The starting design is a 74-residue minibinder that lays two helices against an N-acetyltransferase from Flavobacteriales.

Target sequence: MTIHIETDQYLIRDLEEFDAPGMYDLDSDPQVHKFLGNRPIKTIAEAEQTIALIRKQYRDNGIGRWAIIHKSTNDFVGWTGLKYEQQLRKGFNYCDLGYRLRRKYWGKGIATETANECLIYGFSRLGIKQICAAAHIDHHASNKILSKIGLKLTETFMFDGELHNWYSLQKSEWAGL

Starting design: MSKEEREILEADEEIFEALIEEVKKQIMELVAEIKEKGSSTEEEEKRLRRLMKIILFLTQIFLAIMDALDKDEQ

Co-folded model of the target and the binder:
Amino acid sequence: MTIHIETDQYLIRDLEEFDAPGMYDLDSDPQVHKFLGNRPIKTIAEAEQTIALIRKQYRDNGIGRWAIIHKSTNDFVGWTGLKYEQQLRKGFNYCDLGYRLRRKYWGKGIATETANECLIYGFSRLGIKQICAAAHIDHHASNKILSKIGLKLTETFMFDGELHNWYSLQKSEWAGL
Amino acid sequence: MSKEEREILEADEEIFEALIEEVKKQIMELVAEIKEKGSSTEEEEKRLRRLMKIILFLTQIFLAIMDALDKDEQ
């Protein structure tokens, strides 16, 4: 088990196979997938497959999404962090910042705090030069988080028949906050 | 900020949200028309580019308003 970031309340670590029940709760929730094409998973085996794919990204790429663990309860909160993305924008590969929390953890500032820690880690520890993100235009909570952590809205685009906002931040523009 | 200033921003938030929704509607209608006929005209492409620029600008302002309101609550 590899811990990458520790805050007062959270551990940010590699996803592990034993996270599958928490991932299932997360990704089977239709409200979590409302702005992700409305395709929640139906089985725990799908959650296991997602974890296996992400863990392969750690081996192949040196980065991938990480689990957020609530330290006081040892509860699985969701995932956050960086991955290389190749499918969202045609002909464009980039380092993507994303997050997804179980619904019971929404509205508590957790995504903002933990995504910001991953942004700092990516620029300061991994030497990444540019971090980008996308959010459905109607996903106001996600758009607010991306703006709060300092990513800049630079474009709108179509993906999967829906309008999305595109955010970008160069390391050279980053204040290190 | 003052109570009056906050009330103006809250009204602006609602106005920009409504403007974004209207421009989004026009974009989606235009995209649907192009898809239905299987091709686009030069004029349709120009209009789509303009609408995409407008919604970007409106969204940037909307996010700035939300950020200002969030900071006032802290």

Every structure and binding outcome described here is computed, and none comes from measurement.

The binder's first helix places Glu17 against target His140, Glu21 and Lys24 near target Asp138, and Ile27 and Met28 on target Leu163. On its second helix, Met52, Ile55, Leu56, Thr59 and Gln60 follow the target strand running from Leu153 to Phe157. Phe62, Leu63, Met66 and Asp70 then meet the target helix spanning His140 to Lys148. This design is the current lead until a trial improves on it, and each trial mutates the current lead and is compared with it.

In the first trial, the p.Glu17Leu + p.Met52Lys variant is predicted to bind the target worse. Leu17 cannot keep the glutamate's hydrogen bond to target His140. Met52 lies across target Thr156, Phe157 and Leu163, whereas Lys52 only grazes Thr156, plausibly because a charged tip suits this largely nonpolar patch poorly. Binder Asp70 gains contact with target Lys144, and the cost cannot be divided between the two mutations.

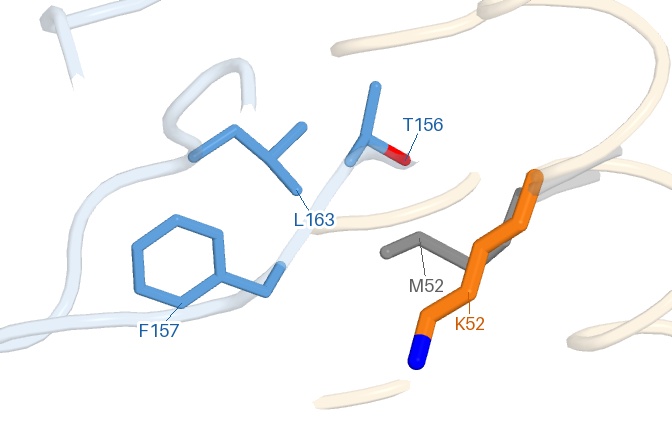
The p.Met52Lys mutation beside target Thr156, Phe157 and Leu163, with the old side chain gray, the new one orange and target residues blue. The close-ups each come from a single predicted structure, whose polar contacts are dashed; the discussion ignores those that don't recur across predictions.

The predicted consequence of p.Phe62Asn is greatly weakened binding. The phenylalanine ring rests against target His140, while the small, polar asparagine finds no stable partner. Binder Glu17 also loses its hydrogen bond to His140, suggesting that the ring helps position both helices around this histidine.

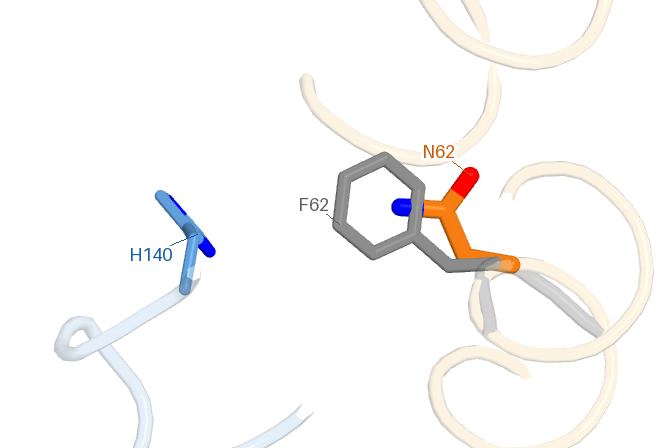
The p.Phe62Asn mutation with target His140.

If p.Lys24Phe + p.Asp70Met were introduced, binding would be expected to suffer severely. In the current lead, Lys24 forms a salt bridge with target Asp138 and leans on target Leu163, while Asp70 pairs with target Lys144 and Lys148. The variant cannot be placed reliably on the target, so its contacts are unknown. Removing complementary charges from both helices at once is a plausible cause.

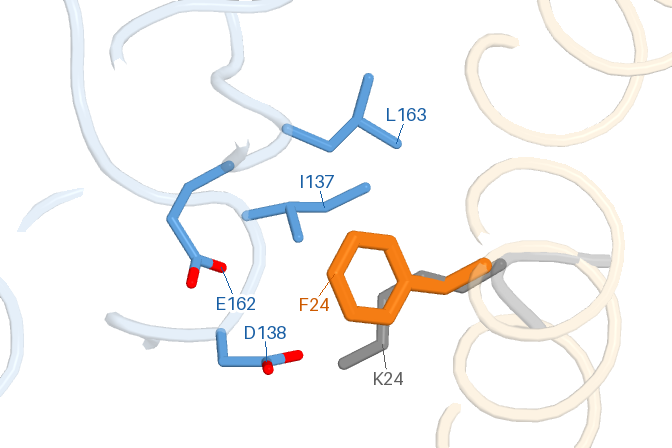
The p.Lys24Phe mutation near target Ile137, Asp138, Glu162 and Leu163.

The p.Asp70Asn variant is predicted to bind less well. Asparagine keeps roughly the shape of aspartate without its charge, and the salt bridges to target Lys144 and Lys148 give way to a faint contact with Lys148. The negative charge itself therefore appears to matter.

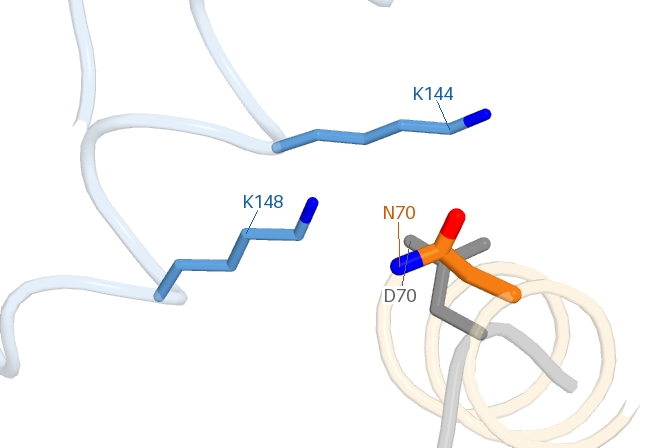
The p.Asp70Asn mutation with target Lys144 and Lys148.

For p.Leu56Phe, the computed consequence is weakened binding. Phenylalanine covers the same target residues as leucine, Leu153, Thr154 and Glu155. However, binder Gln60, one helical turn away, loses both its contact with target Leu153 and its hydrogen bond to that residue's backbone. The bulkier ring may keep the helix from settling against the strand.

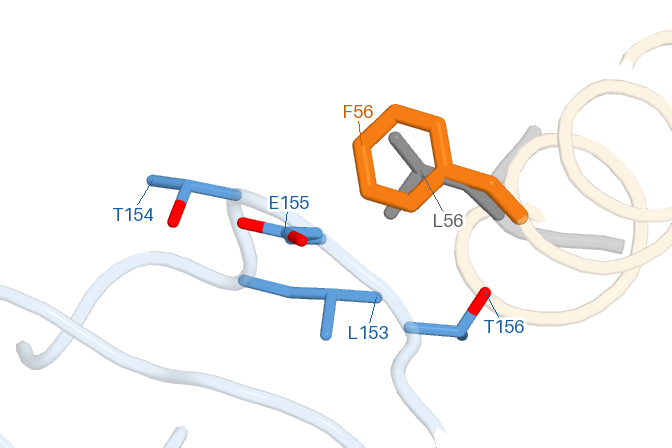
The p.Leu56Phe mutation along target Leu153, Thr154, Glu155 and Thr156.

If p.Ile27Val were made, predicted binding would be compromised. Isoleucine sits against target Leu163, but valine, one carbon shorter, merely brushes Leu163 and Met158. Binder Ile55 loses its contact with target Ile137 as binder Lys24 gains one. Valine probably lacks the reach to fill this hydrophobic site.

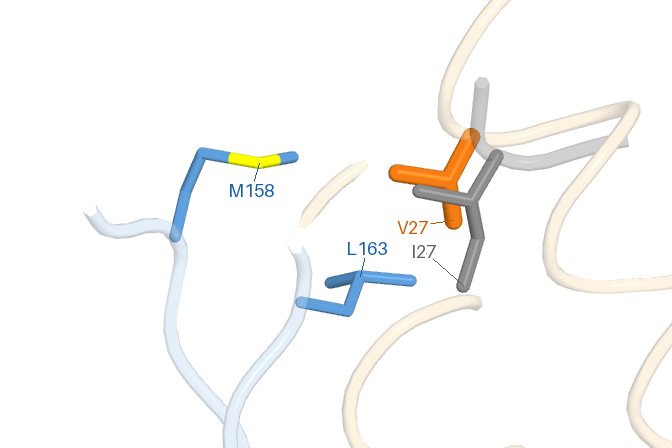
The p.Ile27Val mutation near target Met158 and Leu163.

The p.Thr59Ala variant is predicted to bind the target better. Threonine presses on target Leu153, whereas alanine makes only light contact with target Ile137, Leu153 and Asn165. The gains come nearby, where binder Leu63 reaches target Ser147 and binder Met66 reaches target His140. Threonine is polar, branches next to the backbone and forms helices relatively poorly, so replacing it may let the second helix seat more comfortably. This variant becomes the current lead.

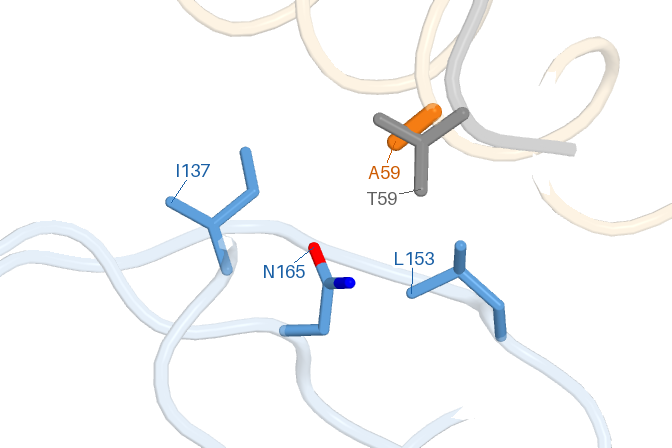
The p.Thr59Ala mutation with target Ile137, Leu153 and Asn165.

The modelled consequence of p.Leu56His + p.Leu63Ser is much weaker binding. His56 retains most of the leucine's contacts along the strand and adds a hydrogen bond to the backbone of target Thr154. Leu63 nestles among target Asn143, Ser147, Leu153 and Tyr167, but Ser63 only skims Ser147 and Leu153. Binder Ile27 also parts from target Leu163, and binder Met52 from target Thr156. The new hydrogen bond evidently does not offset the lost hydrophobic contact, although neither mutation is isolated here.

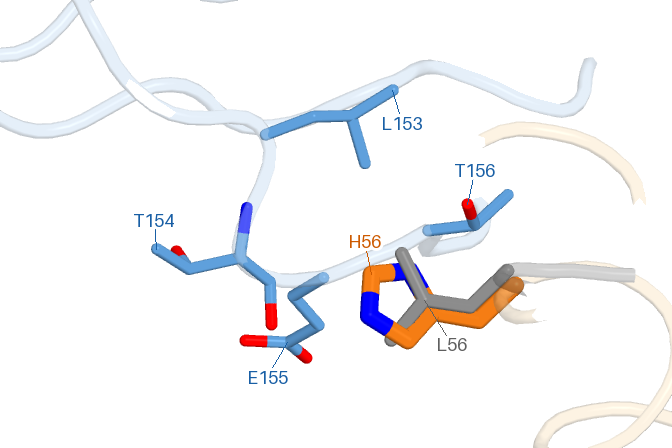
The p.Leu56His mutation along target Leu153, Thr154, Glu155 and Thr156.

With p.Gln60Ser + p.Leu63Ala in place, binding would be expected to fall sharply. No dependable arrangement of the complex emerges. Serine is probably too short to reproduce the glutamine's hydrogen bond to the backbone of target Leu153, and alanine would leave much of the leucine's pocket empty. Either change could contribute.

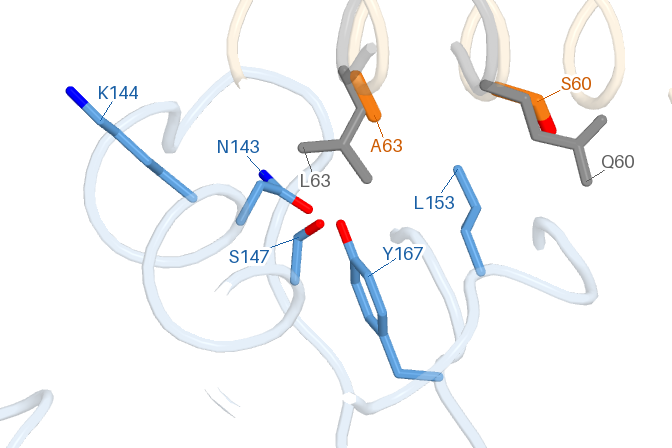
The p.Gln60Ser + p.Leu63Ala mutations near target Asn143, Lys144, Ser147, Leu153 and Tyr167.

The p.Leu63Tyr variant is predicted to bind far worse. Tyrosine hydrogen-bonds to target His140 and the backbone of target Ile137, and lies against His140, Asn143 and Lys144. Binder Met28 and Asp70 also gain contacts, with target Leu163 and Lys148 respectively. Yet the leucine's contacts with target Ser147, Leu153 and Tyr167 are gone. The ring appears not to fit the pocket, and its new interactions do not compensate.

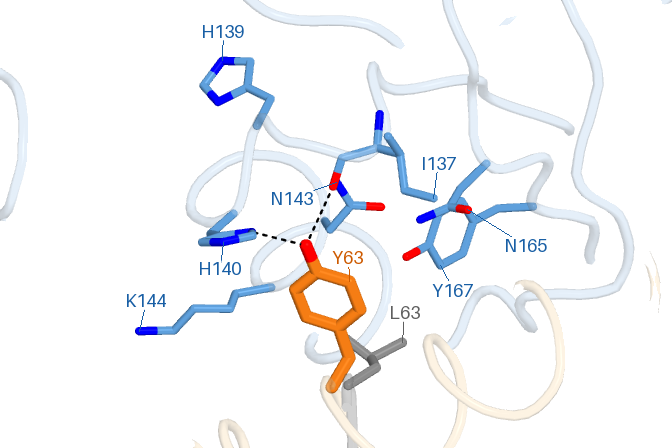
The p.Leu63Tyr mutation among target Ile137, His140, Asn143, Lys144 and Tyr167.

The predicted consequence of p.Ala59Met is preserved binding. Methionine turns the alanine's light contacts with target Ile137 and Asn165 into firm ones, while binder Leu63 loses target Ser147. Because this long side chain does about as well as alanine, threonine's drawback probably lies in its branching or polarity rather than its size. The current lead keeps Ala59.

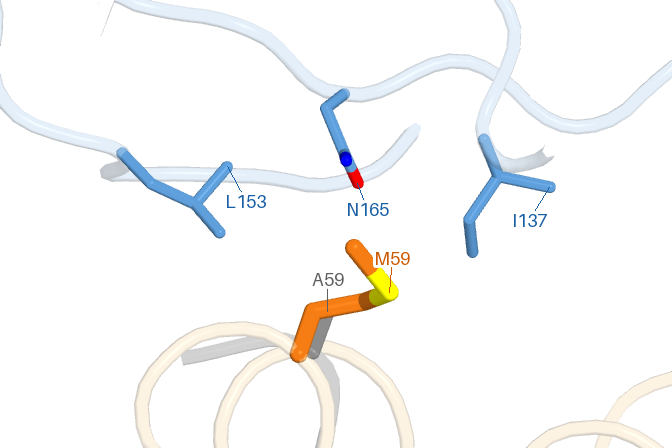
The p.Ala59Met mutation with target Ile137, Leu153 and Asn165.

If p.Ile27Trp + p.Asp67His were introduced, modelled binding would be severely compromised. Trp27 adds target Met158 to the isoleucine's contact with Leu163. His67 keeps the aspartate's hydrogen bond to target Ser147 and rests against Lys144, Ser147 and Lys148. Meanwhile, binder Met28 loses target Met158, and binder Ile55 loses target Ile137 and Thr156. Crowding by tryptophan and the removal of a negative charge near the target lysines are both plausible causes.

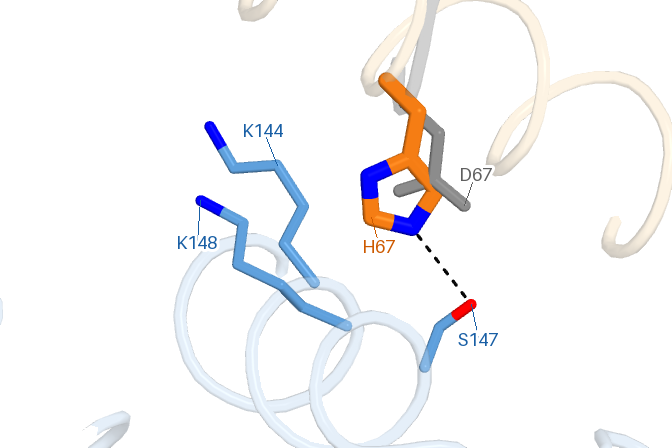
The p.Asp67His mutation with target Lys144, Ser147 and Lys148.

The p.Leu63Thr variant is predicted to bind much less well. Threonine faces the same target residues as leucine, Asn143, Ser147, Leu153 and Tyr167, but makes only marginal contact with them. Together with the tyrosine result, this suggests that the pocket needs both the size and the nonpolar character of leucine.

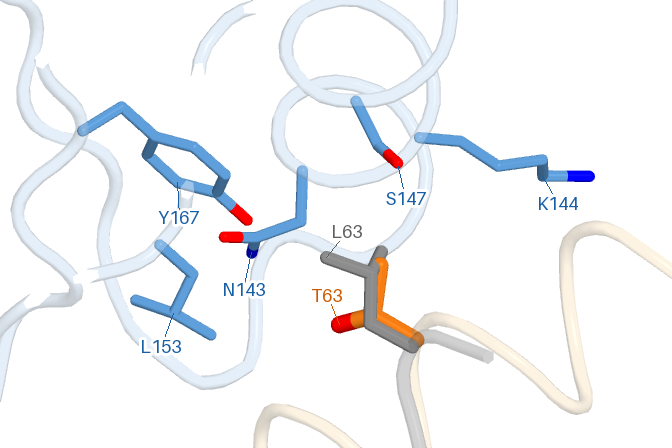
The p.Leu63Thr mutation among target Asn143, Lys144, Ser147, Leu153 and Tyr167.

For p.Met28Tyr + p.Ile55Ala, the computed consequence is strengthened binding. In the current lead, Met28 rests on target Met158 alone. Tyr28 spreads across target Met158, Glu162 and Leu163 and hydrogen-bonds to the Leu163 backbone. Ala55 gives up the isoleucine's close contacts with target Ile137 and Thr156, lying only loosely against Thr156 and Leu163. Binder Ile20 now reaches target Ile137, while binder Lys24 leaves target Leu163. The tyrosine may add grip while the alanine makes room, but neither is tested alone. Both are carried into the current lead.

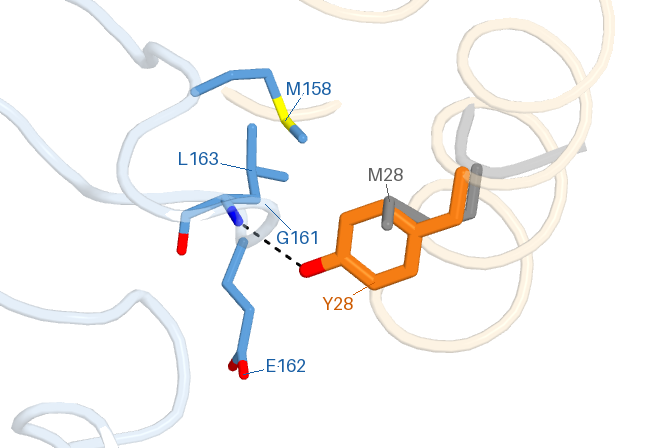
The p.Met28Tyr mutation with target Met158, Gly161, Glu162 and Leu163.

If p.Lys24Asp were made, binding would be expected to weaken. Aspartate keeps the lysine's contact with target Ile137, but replaces the salt bridge to target Asp138 with neighbouring negative charges that probably repel. Binder Glu21 takes over from Glu17 in hydrogen-bonding to target His140, and binder Tyr28 loses target Met158 and Glu162, although binder Ile27 gains Met158. The current lead keeps Lys24.

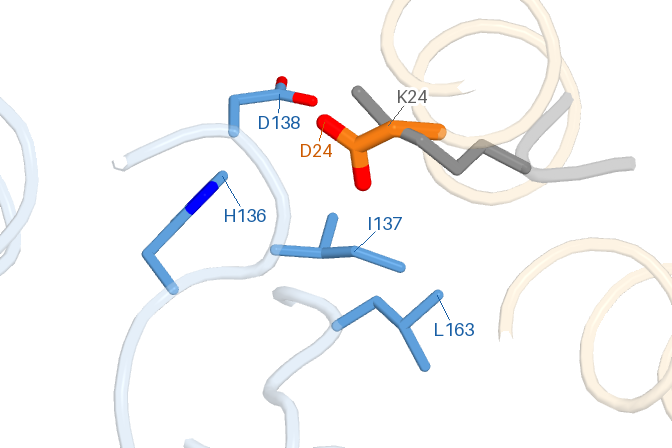
The p.Lys24Asp mutation near target His136, Ile137, Asp138 and Leu163.

The best design overall carries p.Met28Tyr + p.Ile55Ala + p.Thr59Ala. It is predicted to bind far better than the starting design, and its interface is modelled with confidence.

Final design: MSKEEREILEADEEIFEALIEEVKKQIYELVAEIKEKGSSTEEEEKRLRRLMKIALFLAQIFLAIMDALDKDEQ

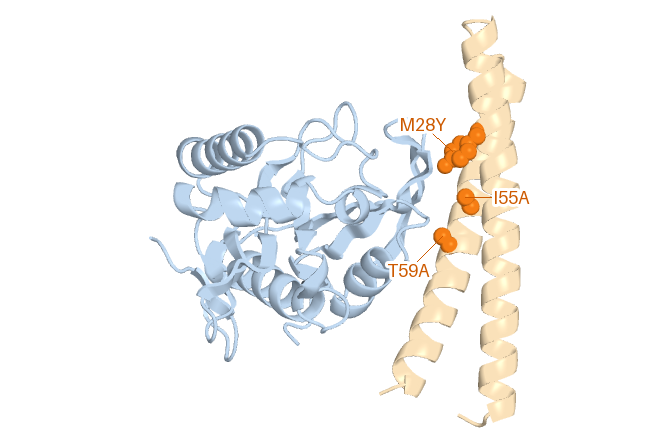
The whole final complex, with the target pale blue, the binder pale orange and the side chains that differ from the start as orange spheres.

For this target, the predictions favor a closely fitted hydrophobic centre flanked by complementary charges. On the binder's second helix, they favor leucine at position 63 in the pocket by target Leu153 and Tyr167, and an aromatic ring at 62 against target His140. Leu56 and Gln60 hold the target strand, with Met52 alongside on evidence from a paired trial only. Position 59 does better with alanine or methionine than with threonine. On the first helix, isoleucine at 27 suits target Leu163, and tyrosine at 28, paired with alanine at 55, extends that contact to the target backbone. A positive side chain is favored at 24, facing target Asp138, and a negative one at 70, near target Lys144.

The predictions argue against neutralising or reversing those charges, shortening the side chains at 27, 62 or 63, and placing aromatic rings at 56 or 63. An added hydrogen bond does not help in these trials when it comes at the expense of well-fitted hydrophobic contacts.